User: The target is a DUF6504 domain-containing protein from Chloroflexota, possibly a single domain of it: MIEEMVEVACYAGGRYPERPQRVTWRGEEHEVESVESEWQEPRRRCFLVRLKGERFLQLYYYERPDRWTAVEVGGE

The starting minibinder has 77 residues: GKTIKLPTEYDENKSFTLELEISSKDGKTSYRLKAKQKRGQSKKTFKALIIVAREVIKRAKEELGDDVKVKNELKVN

Computed backbone of the complex, before any changes:
């Protein structure tokens, strides 16, 4: 699976991204309806988010430099 | 490899909590996932959660091999 660069707007409740609220993916803005899961991997913080229309993205946050990527899950 | 318990069937009338941690023996590298499904959530949500959990397991195995510590709890209500 190929990660795509995205922009993510989060509610700033702390020093790290904690709750993705909006994702700009493939040139379109999408509201995050729900964060279904989050997990930690060695070099990235990860979120499974549900967008309107029952579309799911895995969002990955990397430090240094700060960036987000996404992979679509269950696309149909 | 150890058997990791994941929900196997969608049931809209049940909820579950899944905790999974796969770590190296020295504790320096870990994959830690928590997932929760509420009653009435869609089947697409269930499938997405299972896909992610399986991908995390696969990435952990690829990174850490078989010499790992596993904490796995699945509760279905």
């Amino acid at each position: 699976m190929i990660e795509e660069m995205v922009e993510v707007a989060c509610y700033a409740g702390g020093r790290y991204p904690e709750r993705p609220q909006r994702v700009t993916w493939r040139g379109e803005e999408h509201e995050v309806e729900s964060v279904e899961s989050e997990w930690q991997e060695p070099r990235r913080r990860c979120f499974l988010v549900r967008l309107k229309g029952e579309r799911f993205l895995q969002l990955y946050y990397y430090e240094r430099p700060d960036r987000w990527t996404a992979v679509e899950v269950g696309g149909e | 490899g150890k058997t990791i318990k994941l929900p196997t069937e969608y049931d809209e009338n049940k909820s579950f909590t899944l905790e999974l941690e796969i770590s190296s023996k020295d504790g320096k590298t870990s994959y830690r996932l928590k997932a929760k499904q509420k009653r009435g959530q869609s089947k697409k949500t269930f499938k997405a959660l299972i896909i992610v959990a399986r991908e995390v397991i696969k990435r952990a195995k690829e990174e850490l091999g078989d010499d790992v510590k596993v904490k796995n709890e699945l509760k279905v209500n």

How does it sit?

Reply: The structures and binding changes described here are computed, and none is confirmed by measurement. The binder's second strand runs along target S37 to P42, with a backbone hydrogen bond from binder R32 to target Q40. Its helix covers the target's hydrophobic W39, L48 and F56, and binder R59 forms a salt bridge with target E41. Each variant is compared with the parent, the best design so far.

User: What do the binder swaps A48V and V52L do?

Reply: The variant ranks far worse. In the parent, these helix residues cover target W39, L48, F56 and Q58. Larger side chains may crowd that surface, but the variant cannot be placed reliably.

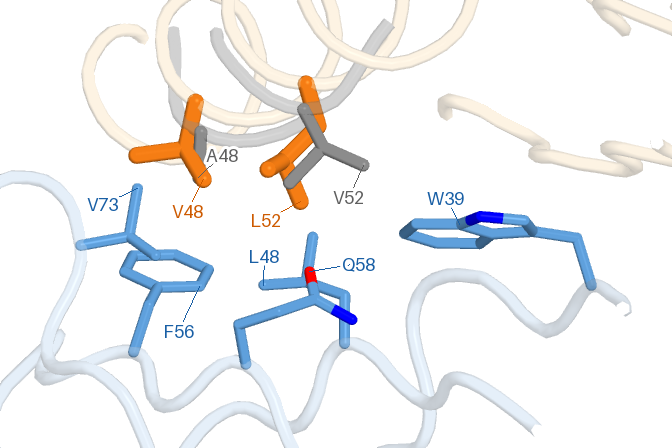
A48V and V52L, with old side chains gray, new ones orange, and target W39, L48, F56, Q58 and V73 blue. Only one of the repeated predictions is pictured each time, with dashes for its possible hydrogen bonds; only those that persist from model to model count as bonds in the text.

User: And R32Y, in the second strand?

Reply: It ranks about the same, so the parent stays. The hydrogen bond to target Q40 uses the backbone, which tyrosine supplies just as arginine does.

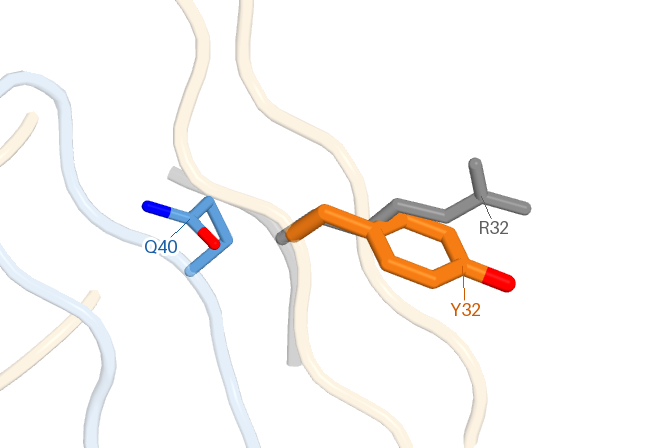
R32Y beside target Q40.

User: How about A35V, along the same strand?

Reply: This swap is computed to be favorable and is kept. Either residue only grazes target S37, and binder K34 loses its backbone hydrogen bond to that serine, so the contacts do not explain the gain.

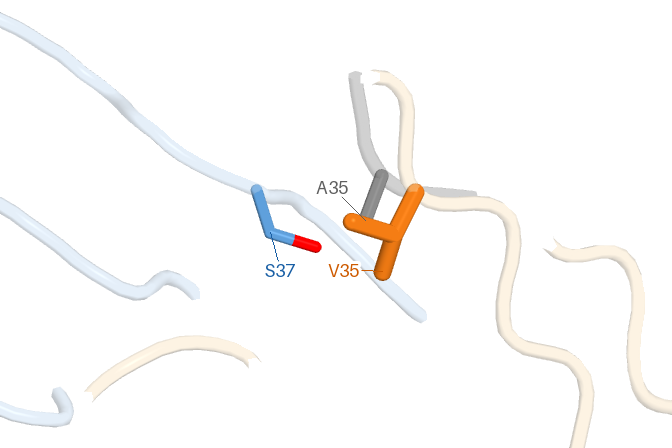
A35V beside target S37.

User: What about V35N with L64F?

Reply: The pair ranks better and becomes the parent. Asparagine's amide hydrogen-bonds to target S37, as valine's side chain cannot, though binder T29 leaves target P42. Helix position 64 has no lasting contact either way. The new bond may help, but neither swap is isolated.

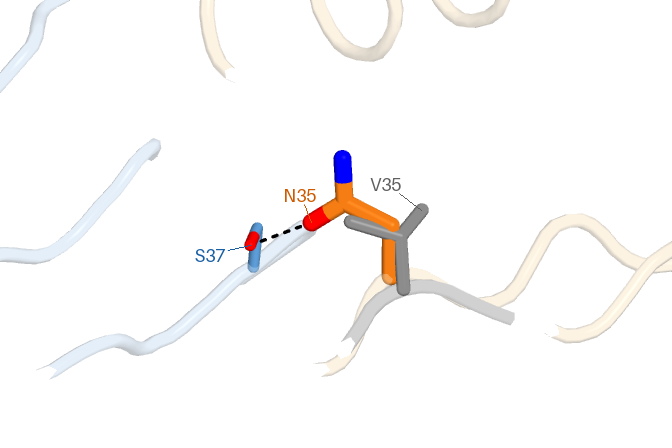
V35N beside target S37.

User: And Y31W?

Reply: It ranks far worse. Tryptophan still rests against target E41 and P42, but binder R32 loses its backbone bond to target Q40. The larger ring may disturb the strand pairing.

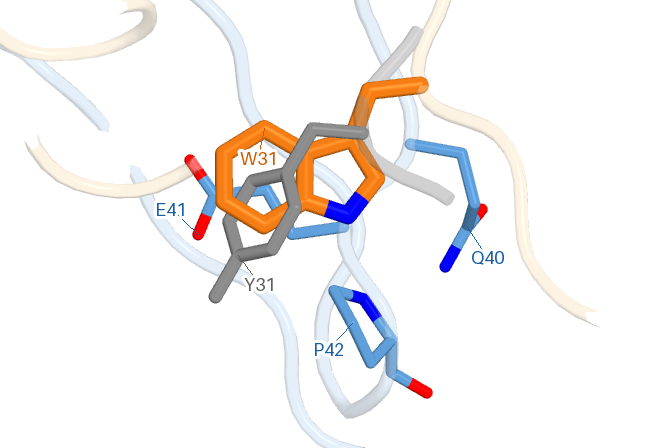
Y31W with target Q40, E41 and P42.

User: How do K5E, S30E and Q41D fare?

Reply: Together they are computed to be unfavorable. Binder loop position 41 trades a hydrogen bond with target E36 for a probably repulsive pairing of negative charges. Binder positions 5 and 30 still make little or no contact, while F64 gains contact with target P42.

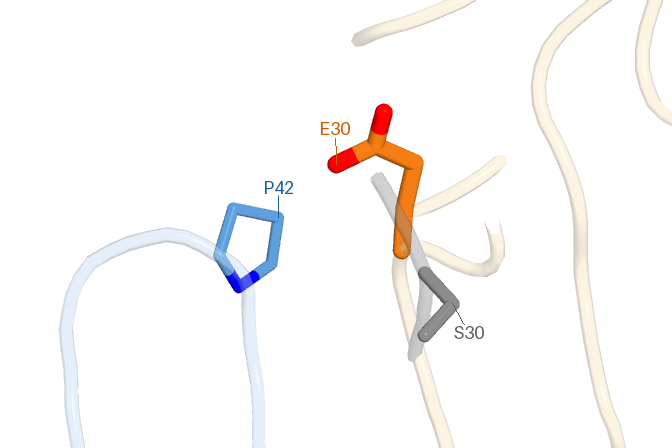
S30E near target P42.

User: What about R32V, V52I and V56L?

Reply: This variant ranks far worse and has no dependable modelled placement. Both of the parent's valines lie against target W39, so extra bulk may fit poorly, although the strand swap could also contribute.

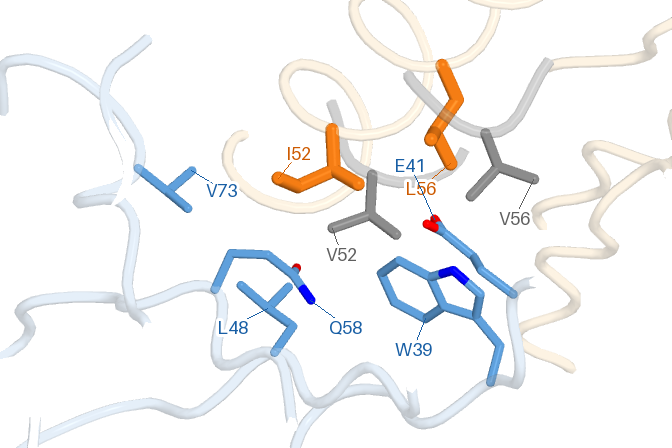
V52I and V56L with target W39, L48 and Q58.

User: And L33F, A48D and E55D?

Reply: They are computed to be strongly unfavorable. Binder F33 still meets target W39, but D48 only skims target L48 and F56, and the shorter D55 loses the hydrogen bond to target Q58. Other helix contacts also go, apparently outweighing gains at binder T29 and N35.

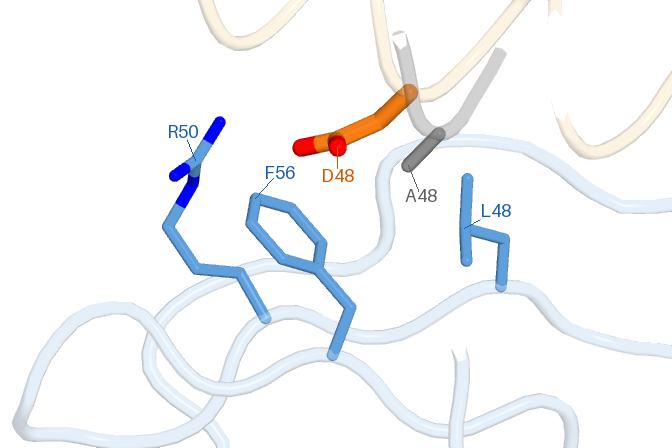
A48D with target L48, R50 and F56.

User: What do Q37G and K69D do?

Reply: The variant ranks far worse. Neither strand position holds the target before or after. Binder Q41 loses its bond to target E36 and binder T29 regains target P42, which leaves the size of the drop unexplained.

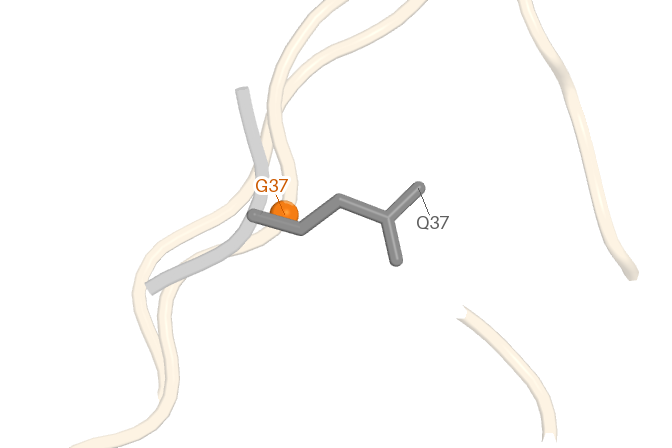
Q37G, with no target residue close enough to draw.

User: How about R59Y and E63Y, in the helix?

Reply: The pair is computed to be strongly unfavorable. The tyrosines lie against target E41 to R44, but the salt bridges to target E41 and R43 vanish, along with the backbone bond to target Q40 and some helix packing. Rings seem a poor substitute for charge pairs here.

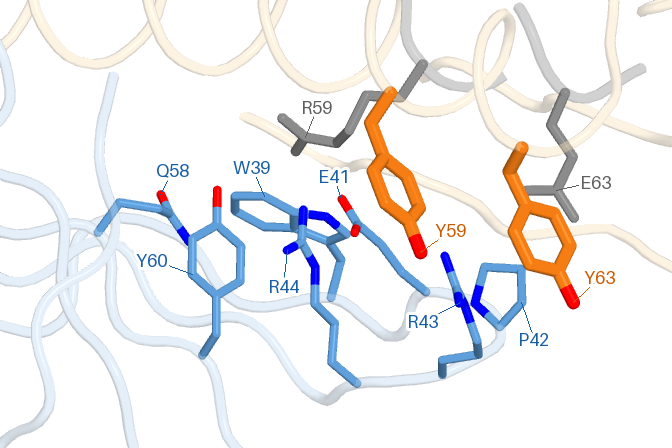
R59Y and E63Y with target E41, P42, R43 and R44.

User: And S23K, Q37G and A48E?

Reply: This variant ranks better, and all three swaps carry forward. Binder positions 23 and 37 stay out of contact. E48 keeps target L48 and F56, adds target V73 and hydrogen-bonds to the backbone of target G74. Binder K44 gains contacts with target E54 and G74, while binder V52 leaves target Q58. Glutamate may be long enough, unlike aspartate, to cross the hydrophobic patch and reach a polar partner, though its effect is not isolated.

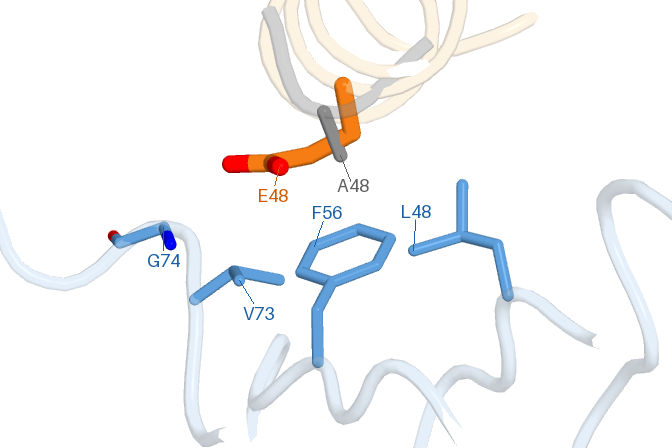
A48E with target L48, F56, V73 and G74.

User: What about L33N and Q41N?

Reply: They rank far worse. Binder position 33 still meets target W39, but a polar amide probably suits that ring less than leucine does. Binder position 41 also loses its faint contact with target E36.

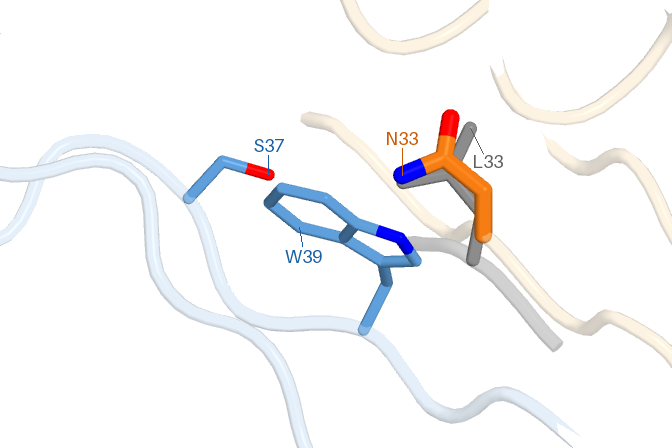
L33N with target S37 and W39.

User: And L49A, E55I and R59E?

Reply: The set is computed to be strongly unfavorable, and its placement is uncertain. It replaces the helix side chains that meet target E36, Q58 and E41, respectively. Reversing the charge at binder position 59 could turn a salt bridge into repulsion.

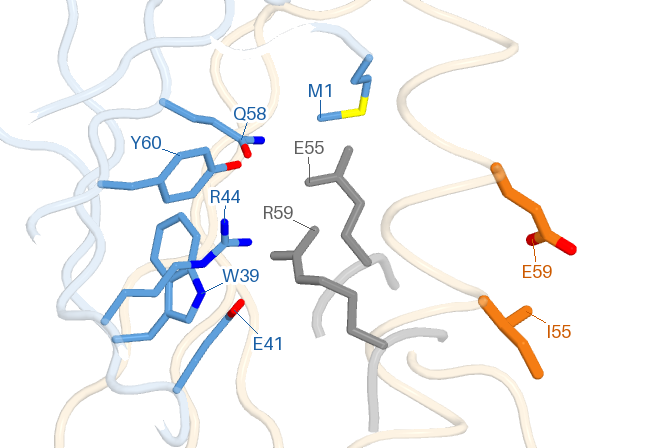
R59E and E55I laid onto the parent's pose, with target E41, R44 and Q58.

User: How do the loop swaps Q41R and S42H fare?

Reply: The variant ranks far worse. Binder R41 turns a faint contact into a salt bridge with target E36, and histidine brushes target E54 as serine does. These contacts do not account for the drop.

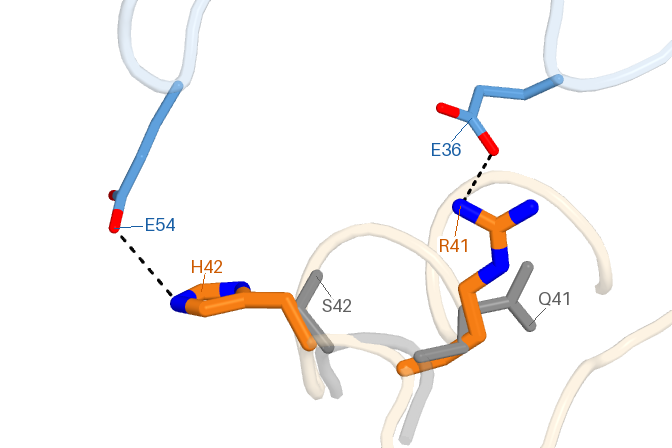
Q41R and S42H with target E36 and E54.

User: What about L33F with F64W?

Reply: This pair ranks far worse. Binder W64 sits more fully against target P42 and F33 stays on target W39, but binder K44 loses its packing against target G74. Either larger ring could be shifting the fit.

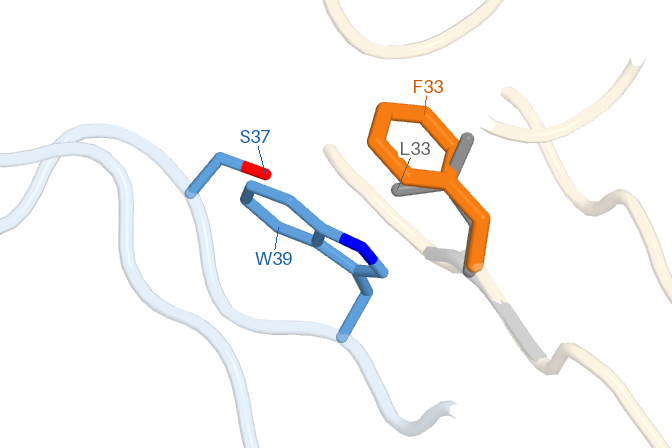
L33F with target S37 and W39.

User: And L33F alone?

Reply: It is computed to be strongly unfavorable by itself. Contact with target W39 persists and contacts with target S37 appear, but binder K44's packing and E48's hydrogen bond at target G74 are lost. The ring may push the helix out of position.

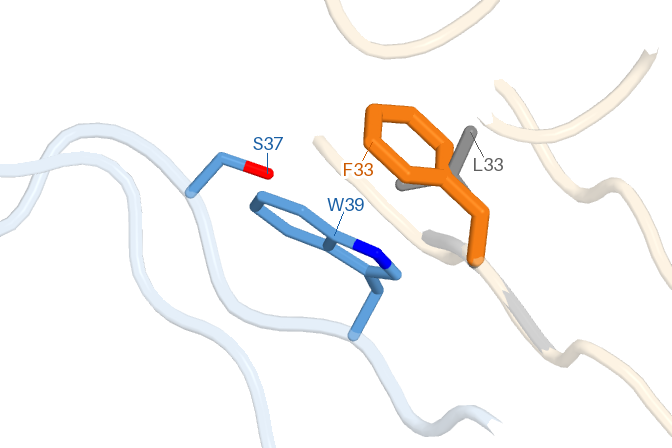
The single swap L33F with target S37 and W39.

User: What do S42N and R59Q do?

Reply: They rank far worse. Binder position 42 still only grazes target E54, while neutral Q59 gives up the salt bridge to target E41. That loss is the likelier cause, though the swaps come together.

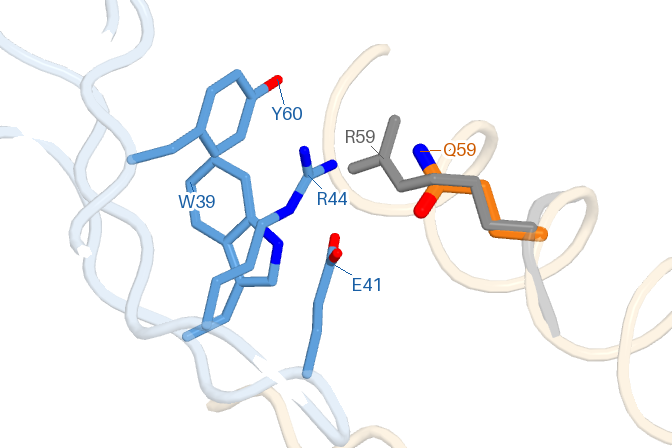
R59Q with target W39, E41, R44 and Y60.

User: How about K44R, in the helix?

Reply: It ranks far worse, with no trustworthy placement. The parent's lysine lies against target F56 and hydrogen-bonds to the backbone of target E54 and G74. Arginine keeps the charge, so its longer, broader shape may be the problem.

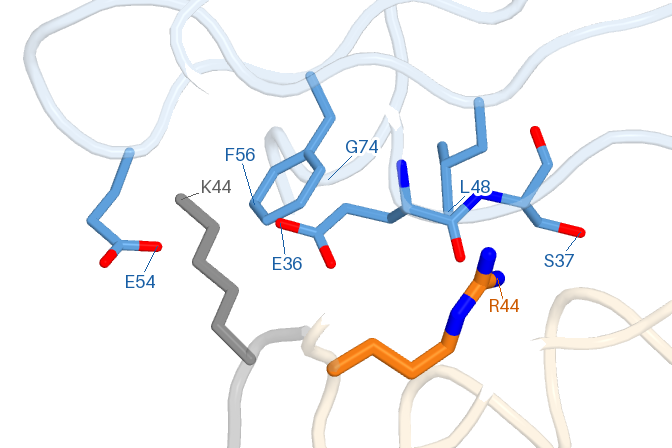
K44R laid onto the parent's pose, with target E54, F56 and G74.

User: And S30E alone?

Reply: The swap is computed to be strongly unfavorable, and the complex cannot be modelled with confidence. The parent's serine merely brushes target Q40, E41 and P42. Repulsion from target E41 is possible, but such light contacts explain little.

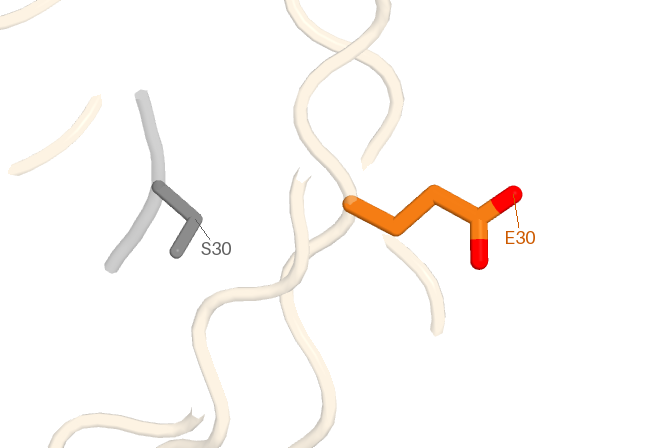
S30E laid onto the parent's pose, with no target residue close enough to draw.

User: Which design is best overall?

Reply: The one carrying S23K, A35N, Q37G, A48E and L64F ranks far better than the start, and its interface is confidently predicted: GKTIKLPTEYDENKSFTLELEIKSKDGKTSYRLKNKGKRGQSKKTFKELIIVAREVIKRAKEEFGDDVKVKNELKVN

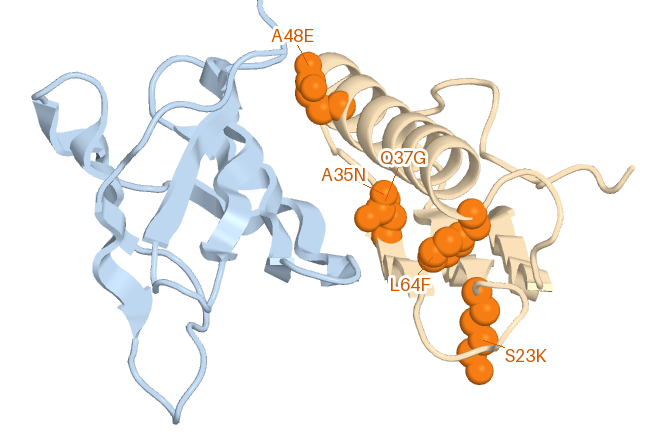
The final complex, with the target pale blue, the binder pale orange and side chains changed from the start as orange spheres.

User: What does this target want from a binder?

Reply: The predictions favor a strand paired with target Q40 through the backbone of binder position 32, where arginine and tyrosine both serve. Around it, they favor tyrosine at 31 against target E41 and P42, leucine at 33 against target W39, and probably a hydrogen-bonding side chain at 35 for target S37.

On the binder's helix, they favor compact valines at 52 and 56 over target W39, with lysine at 44 and glutamate at 48 reaching across target F56 to backbone partners. Glutamate at 55 for target Q58 and arginine at 59 for target E41 complete the face, though most helix evidence comes from combined swaps.

The clearest swaps to avoid are Y31W, L33F, K44R and S30E, each predicted to be strongly unfavorable alone. Combined variants also argue against more bulk at binder positions 52 and 56, a polar residue at 33, and losing the positive charge at 59.